# Editing a minibinder against TNF receptor superfamily member 6b

The target is TNF receptor superfamily member 6b: MKVTEKTGQAPSWALPALLLALVVRGAATDAPTFPWRDAETREWLVCGQCPPGTFMLRPCSRGSPTACRACPPRHYTEFWNYLERCRYCNVICGEREEEVRPCTSAHNRACGCCWRCGTPGWLGWSAASAHASSPRA

The starting binder has 78 residues: NILLIILIILDIIDIIALLKEYREHKRRAAEDKRRGPHPGESPRERELIEFSIKQAERRLQTAIALHIIALIIHIALL

The two are predicted to dock like this:
């Protein structure tokens, strides 16, 4: 008889440990919310917010989640929000500045100091633009 | 014990990523505060943004705390 058959089992803590890991990771992905009072029914609702790069077209109602819409060109929202319009990309790079981050739906234009901006434009830009296309953040 | 070691490593990776996200959120929030109201922004819009910034901060803090608790539990099971 081999005792190893019964000692080779998955430990009883394996499933709870895996479930704990999954629950904790799932909780980290929940969207923020906001309280909303429905004008018709006068009841309080808990609506989901819109992610960065979008704005709130319509708050939630009974049976309908918050309607979010992408920001129009040259506009942005950089935080989760329930705004009814996006902010305009109002940062303009000066003569001695270079654009280090373009205007995207998720963030305003950003400018950095460039003491070599008077030279031909084939000076390399940093490839930091990977931030602008990141999934969640 | 291999499973627990893997879970501990995953917890640490998640905590590091969440801490980076938290610091970035705080940096953006501080920058937004320094800039002040966006041109044409109503006081109501400002209030909504500040509420949303605070709520997102609290959610990140909670996620970090939960992952730390999970890490401690996984270590205790080791």
């Amino acid at each position: 008889m081999k005792v190893t058959e019964k000692t080779g089992q998955a430990p009883s803590w394996a499933l709870p440990a895996l479930l704990l890991a999954l629950v904790v990771r799932g909780a980290a992905t929940d969207a923020p919310t906001f309280p909303w009072r429905d004008a018709e029914t006068r009841e309080w609702l808990v609506c989901g917010q819109c992610p960065p790069g979008t704005f709130m077209l319509r708050p939630c109602s009974r049976g309908s989640p918050t309607a979010c819409r992408a920001c129009p060109p040259r506009h942005y929202t950089e935080f989760w929000n329930y705004l009814e319009r996006c902010r305009y990309c109002n940062v303009i790079c000066g003569e001695r500045e270079e654009e280090v981050r373009p205007c995207t739906s998720a963030h305003n234009r950003a400018c950095g100091c460039c003491w070599r901006c008077g030279t031909p434009g084939w000076l390399g830009w940093s490839a930091a633009s990977a931030h602008a296309s990141s999934p969640r953040a | 014990n291999i499973l627990l070691i893997i879970l501990i490593i995953l917890d640490i990776i998640d905590i590091i990523a969440l801490l980076k996200e938290y610091r970035e959120h705080k940096r953006r929030a501080a920058e937004d505060k320094r800039r002040g109201p966006h041109p044409g922004e109503s006081p109501r819009e400002r209030e909504l943004i500040e509420f949303s910034i605070k709520q997102a901060e609290r959610r990140l803090q909670t996620a970090i705390a939960l992952h730390i608790i999970a890490l401690i539990i996984h270590i205790a099971l080791l």

The binder's two helices and connecting loop meet two regions of the target. One is a helical stretch, largely hydrophobic apart from R25. The other is a set of loops where F79, Y82 and L83 lie near the charged E78, R85 and R87. All structures and binding outcomes here are computed, not measured.

Each variant edits the parent, meaning the best binder so far.

## L10E + F51K

Does binding go down after L10E + F51K? No, it is predicted to go up, and this variant becomes the parent.

In helix 1, L10 only grazes the target's R25, whereas E10 forms a salt bridge with it. In helix 2, F51 rests against the target's F34, P35 and Y82, while K51 just brushes Y82. The new charge pair may outweigh the lost packing, but neither edit is tested alone.

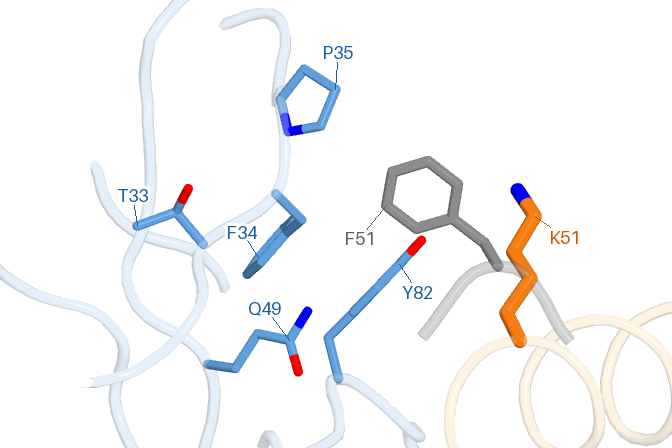
F51K beside the target's F34, P35 and Y82, with the old side chain gray, the new one orange and target residues blue. In every panel, a dashed line is a polar contact in that particular model; the discussion ignores those that don't recur across predictions.

## S52L

Would S52L make this binder worse or better? Better, by prediction, so the edit joins the parent.

The small serine in helix 2 hardly reaches the target's F79 and W80. Leucine nestles against the target's F79, N81, Y82 and L83, and covering this largely hydrophobic patch plausibly explains the gain. Elsewhere, the binder's E10 loses its salt bridge.

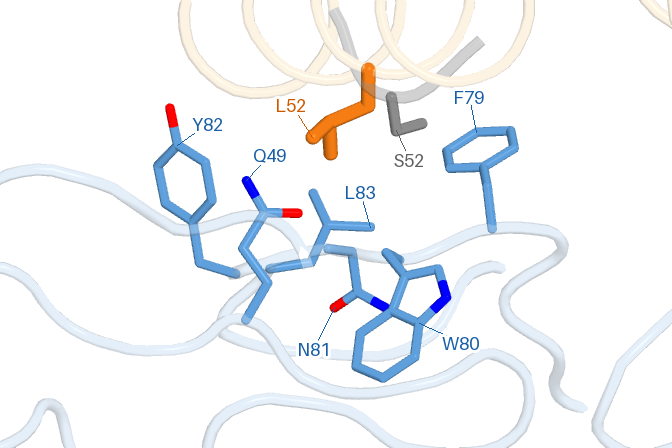
S52L among the target's F79, N81, Y82 and L83.

## R27I

How does R27I affect the favorability of binding? It is essentially unaffected in the model, and the parent stays.

R27 in helix 1 sits near the target's R101, another positive charge. Isoleucine removes that pairing but finds no lasting contact, which suggests the repulsion costs little.

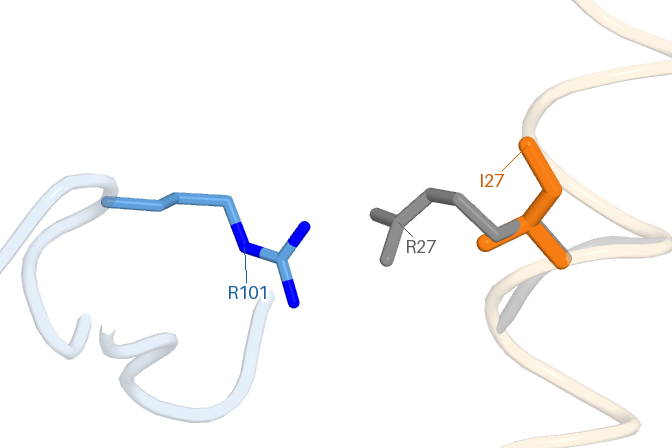
R27I and the target's R101.

## H25F + I53R

Should H25F + I53R go into affinity maturation? They are optional: predicted binding holds level, and they are left out.

In helix 1, F25 reaches the target's F79, where histidine has no steady contact. In helix 2, R53 keeps isoleucine's contact with F79 but brings positive charge near the target's R87. A gain and a penalty may cancel, or both may be small.

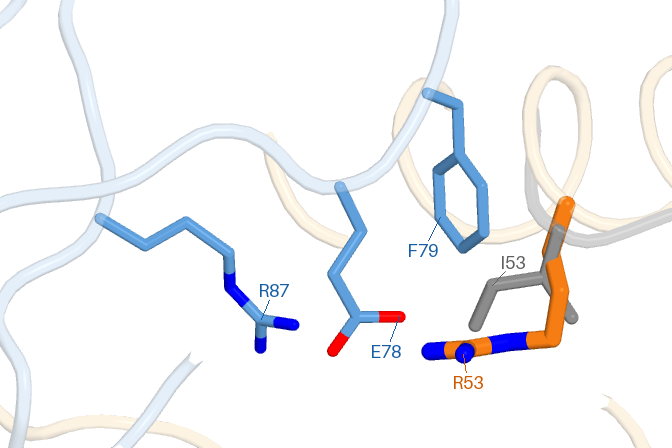
I53R with the target's E78, F79 and R87.

## D32N

Does binding drop after D32N? Yes, it is predicted to drop, so the parent keeps D32.

This helix 1 aspartate forms a salt bridge with the target's R87. Asparagine is similar in size but neutral, and makes only a hydrogen bond there. Since the edit comes alone, the charge itself probably matters.

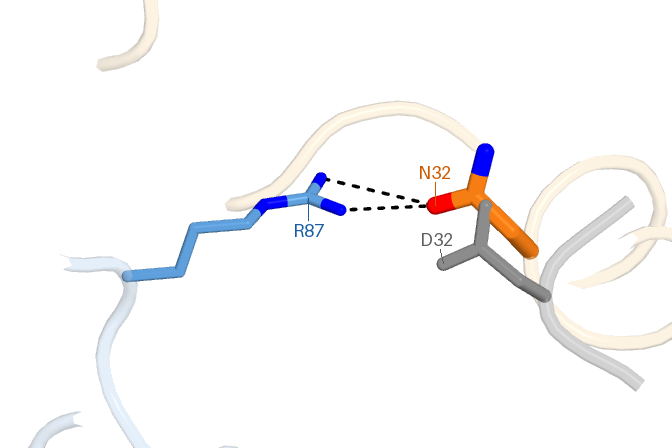
D32N and the target's R87.

## L52N + I53R

Would L52N + I53R help or hurt binding? Neither, according to the prediction, and the parent is unchanged.

N52 still touches the target's F79 and N81 but gives up Y82 and L83. R53 again lies against the target's F79, close to R87. The contacts do not explain why losing the leucine is tolerated here.

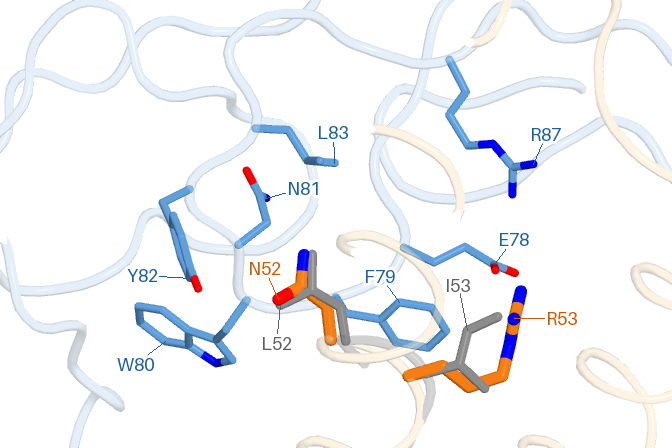
L52N + I53R with the target's F79, N81, Y82, L83 and R87.

## R59L + L66A

What do R59L + L66A do to binding strength? The computed strength stays about the same, and neither edit is kept.

Both lie in helix 2. L59 retains contact with the target's P32 but loses arginine's hydrogen bond to the D30 backbone. A66 still meets the target's V24 but no longer reaches A27 or A28. These lost contacts appear dispensable, at least in this combination.

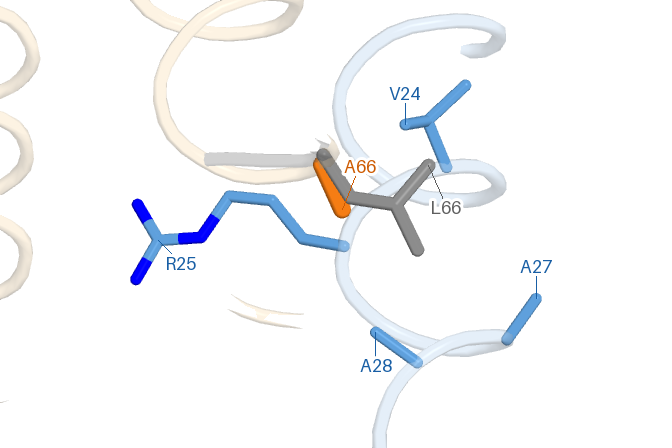
L66A beside the target's V24, A27 and A28.

## E41R + L52P

Are E41R + L52P worth carrying forward? No, they are expected to undermine binding.

In the binder's loop, E41 pairs with the target's R87, whereas R41 faces a like charge in the target's R85. P52 keeps the target's N81 and Y82 but loses F79 and L83, and the binder shifts position. Charge reversal and proline's tendency to disrupt helices could both contribute.

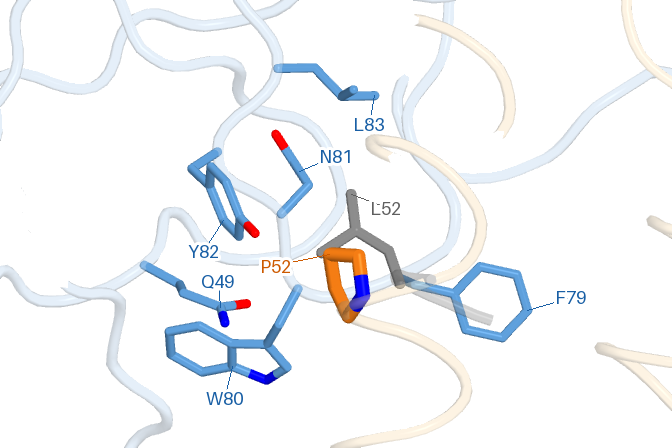
L52P among the target's F79, N81, Y82 and L83.

## P39K

Does P39K weaken binding? No, modelled binding stays level, and the parent stands.

The loop proline only skims the target's N90, and lysine finds no stable partner. There seems to be little interface here to lose.

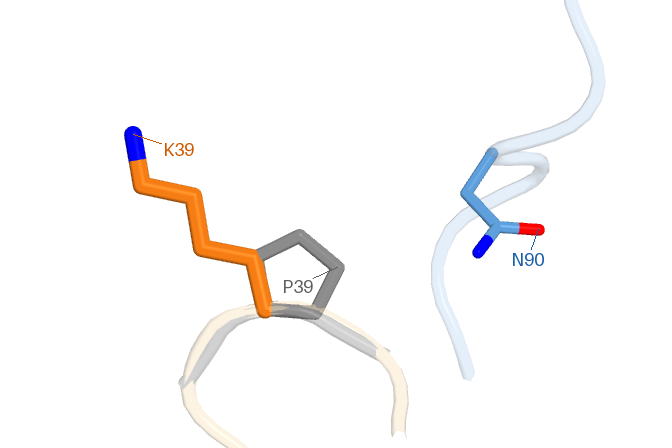
P39K and the target's N90.

## E45Q + L52N

Would the binder fare better or worse with E45Q + L52N? Far worse, in the prediction, and the pair is dropped.

In helix 2, Q45 trades a salt bridge with the target's R85 for contacts with Y82 and L83. The binder settles differently, with N52 leaving leucine's patch for the target's P32, Q49 and W80 backbone. Because L52N is tolerated alongside I53R, suspicion falls on the lost E45 charge or on the combination.

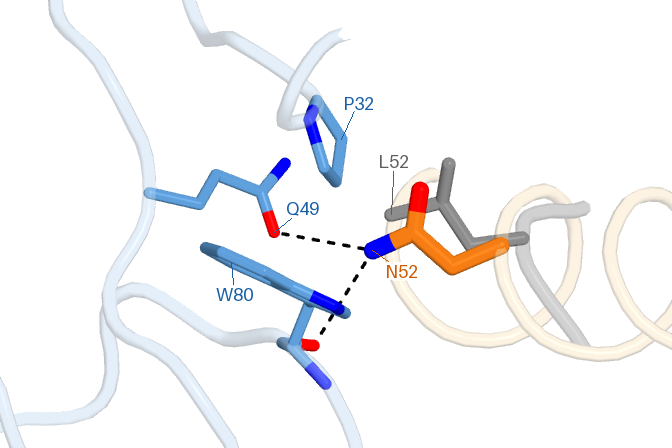
L52N with the target's P32, Q49 and W80, the old binder overlaid on the new pose.

## L4Y + D32E

How does affinity respond to L4Y + D32E? Predicted affinity is about unchanged, so the parent remains.

Early in helix 1, Y4 leans on the target's L18, which leucine scarcely touches. E32 preserves aspartate's salt bridge with the target's R87, consistent with charge mattering more than length at this position.

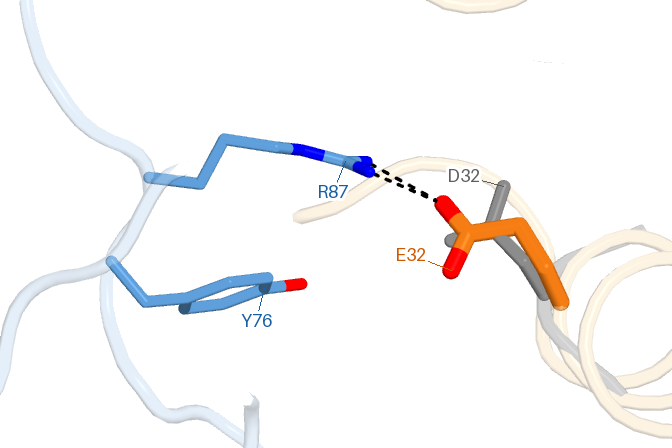
D32E with the target's Y76 and R87.

## I49F + R59F

Do I49F + R59F belong in a maturation round? No, the model suggests weaker binding, and they are set aside.

In helix 2, I49 lies against the target's L83 and R87, while F49 exchanges L83 for F79. F59 moves to the target's A28, giving up P32 and the hydrogen bond to D30. The rigid rings may fit these sites poorly, though their effects cannot be separated.

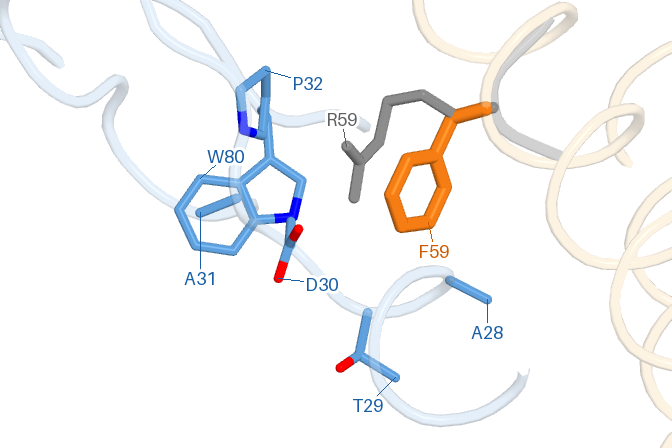
R59F near the target's A28, D30 and P32.

## L52V + L77H

Is binding lower after L52V + L77H? Yes, computed binding falls, and both leucines stay.

The shorter V52 reaches the target's F79 and N81 but misses Y82 and L83. At the end of helix 2, H77 touches the target's W13 in place of A14, A17 and L18. Either loss of hydrophobic packing could be responsible.

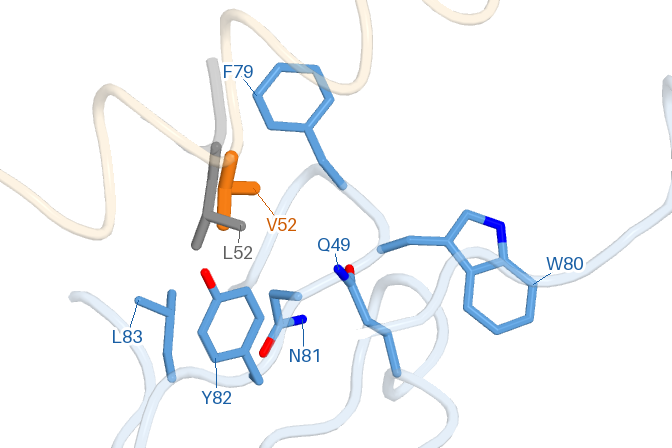
L52V among the target's F79, N81, Y82 and L83.

## H38S + H67E

Would H38S + H67E improve binding or worsen it? Neither is predicted, and the parent is retained.

The loop's H38 hydrogen-bonds to the target's Y76, R87, Y88 and N90, while serine keeps only N90. In helix 2, E67 turns a hydrogen bond with the target's R25 into a salt bridge, but the binder's D11 and D14 lose theirs to that arginine. Gains and losses may balance.

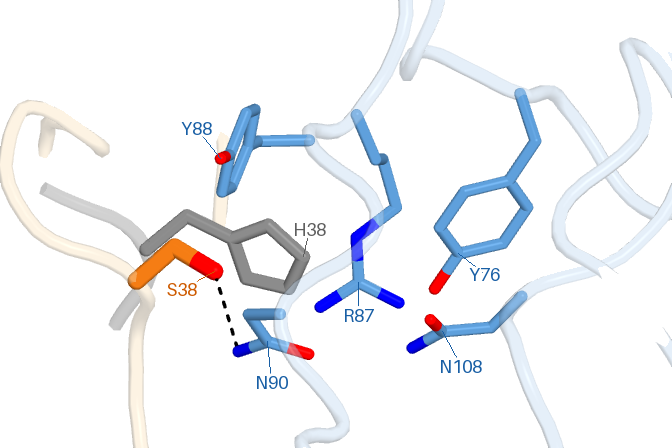
H38S with the target's Y76, R87, Y88 and N90.

## I49D + A63F

How favorable is binding with I49D + A63F? It is predicted to be far less favorable, so neither edit is adopted.

D49 gains a salt bridge with the target's R87 but loses L83. Further along helix 2, F63 presses on the target's A27 and A28, where alanine only grazes A28, and the binder's L66 loses both contacts. A charge in a partly hydrophobic site, crowding by the ring, or both may be costly.

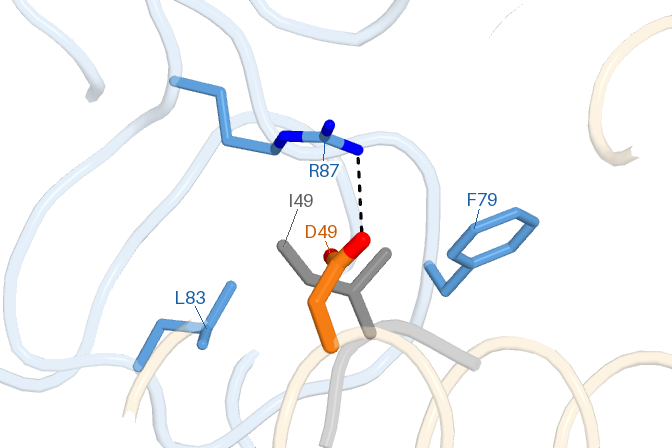
I49D beside the target's F79, L83 and R87.

## L77I

Should L77I be taken forward? It is optional, with no clear change in predicted binding, and the parent keeps leucine.

Isoleucine holds on to the target's A17 and L18 and swaps A14 for W13. A similar hydrophobic side chain seems to serve equally well.

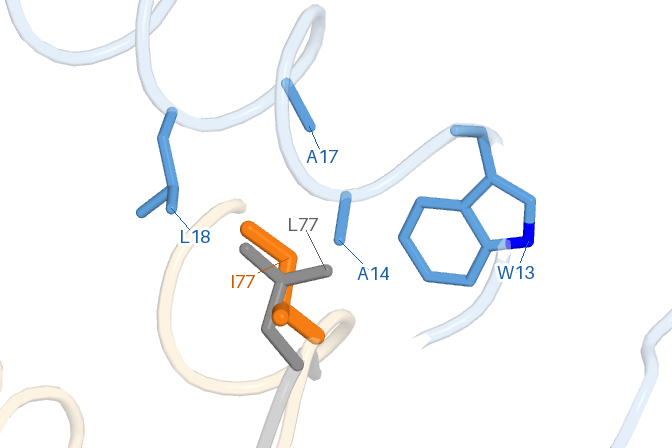
L77I with the target's W13, A14, A17 and L18.

## L10E + F51K + S52L

Which design comes out best? The one carrying L10E + F51K + S52L, which is predicted to bind far better than the start and has a confidently modelled interface.

Its sequence is: NILLIILIIEDIIDIIALLKEYREHKRRAAEDKRRGPHPGESPRERELIEKLIKQAERRLQTAIALHIIALIIHIALL

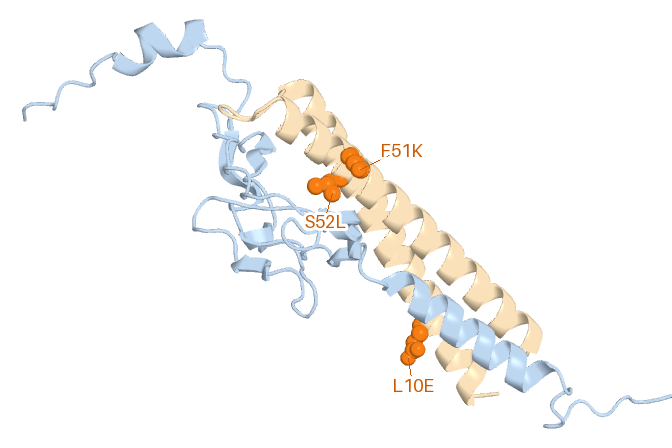
The final complex, with the target pale blue, the binder pale orange and side chains that differ from the start as orange spheres.

What does this target want from a binder? The predictions favor acidic side chains facing its arginines: binder D32 and E41 at R87, E45 at R85, and D11 and D14 at R25. The evidence is cleanest at position 32, where asparagine alone lowers predicted binding and a variant with glutamate holds level.

They also favor aliphatic side chains on its hydrophobic patches. Binder L52, the one individually demonstrated gain, joins L48, I49 and I53 on the target's F79 to L83 loop, while I73 and leucine or isoleucine at 77 cover the target's helix. Binder E10 and K51 are supported only as a pair, and positions 27 and 39 tolerate the replacements tried.

The predictions argue against neutralizing or reversing the acids facing the target's R85 and R87. They also disfavor variants with aspartate or phenylalanine at binder position 49, proline or valine at 52, phenylalanine at 59 or 63, or histidine at 77. Apart from D32N, these warnings rest on paired edits, so the blame for any one residue is uncertain.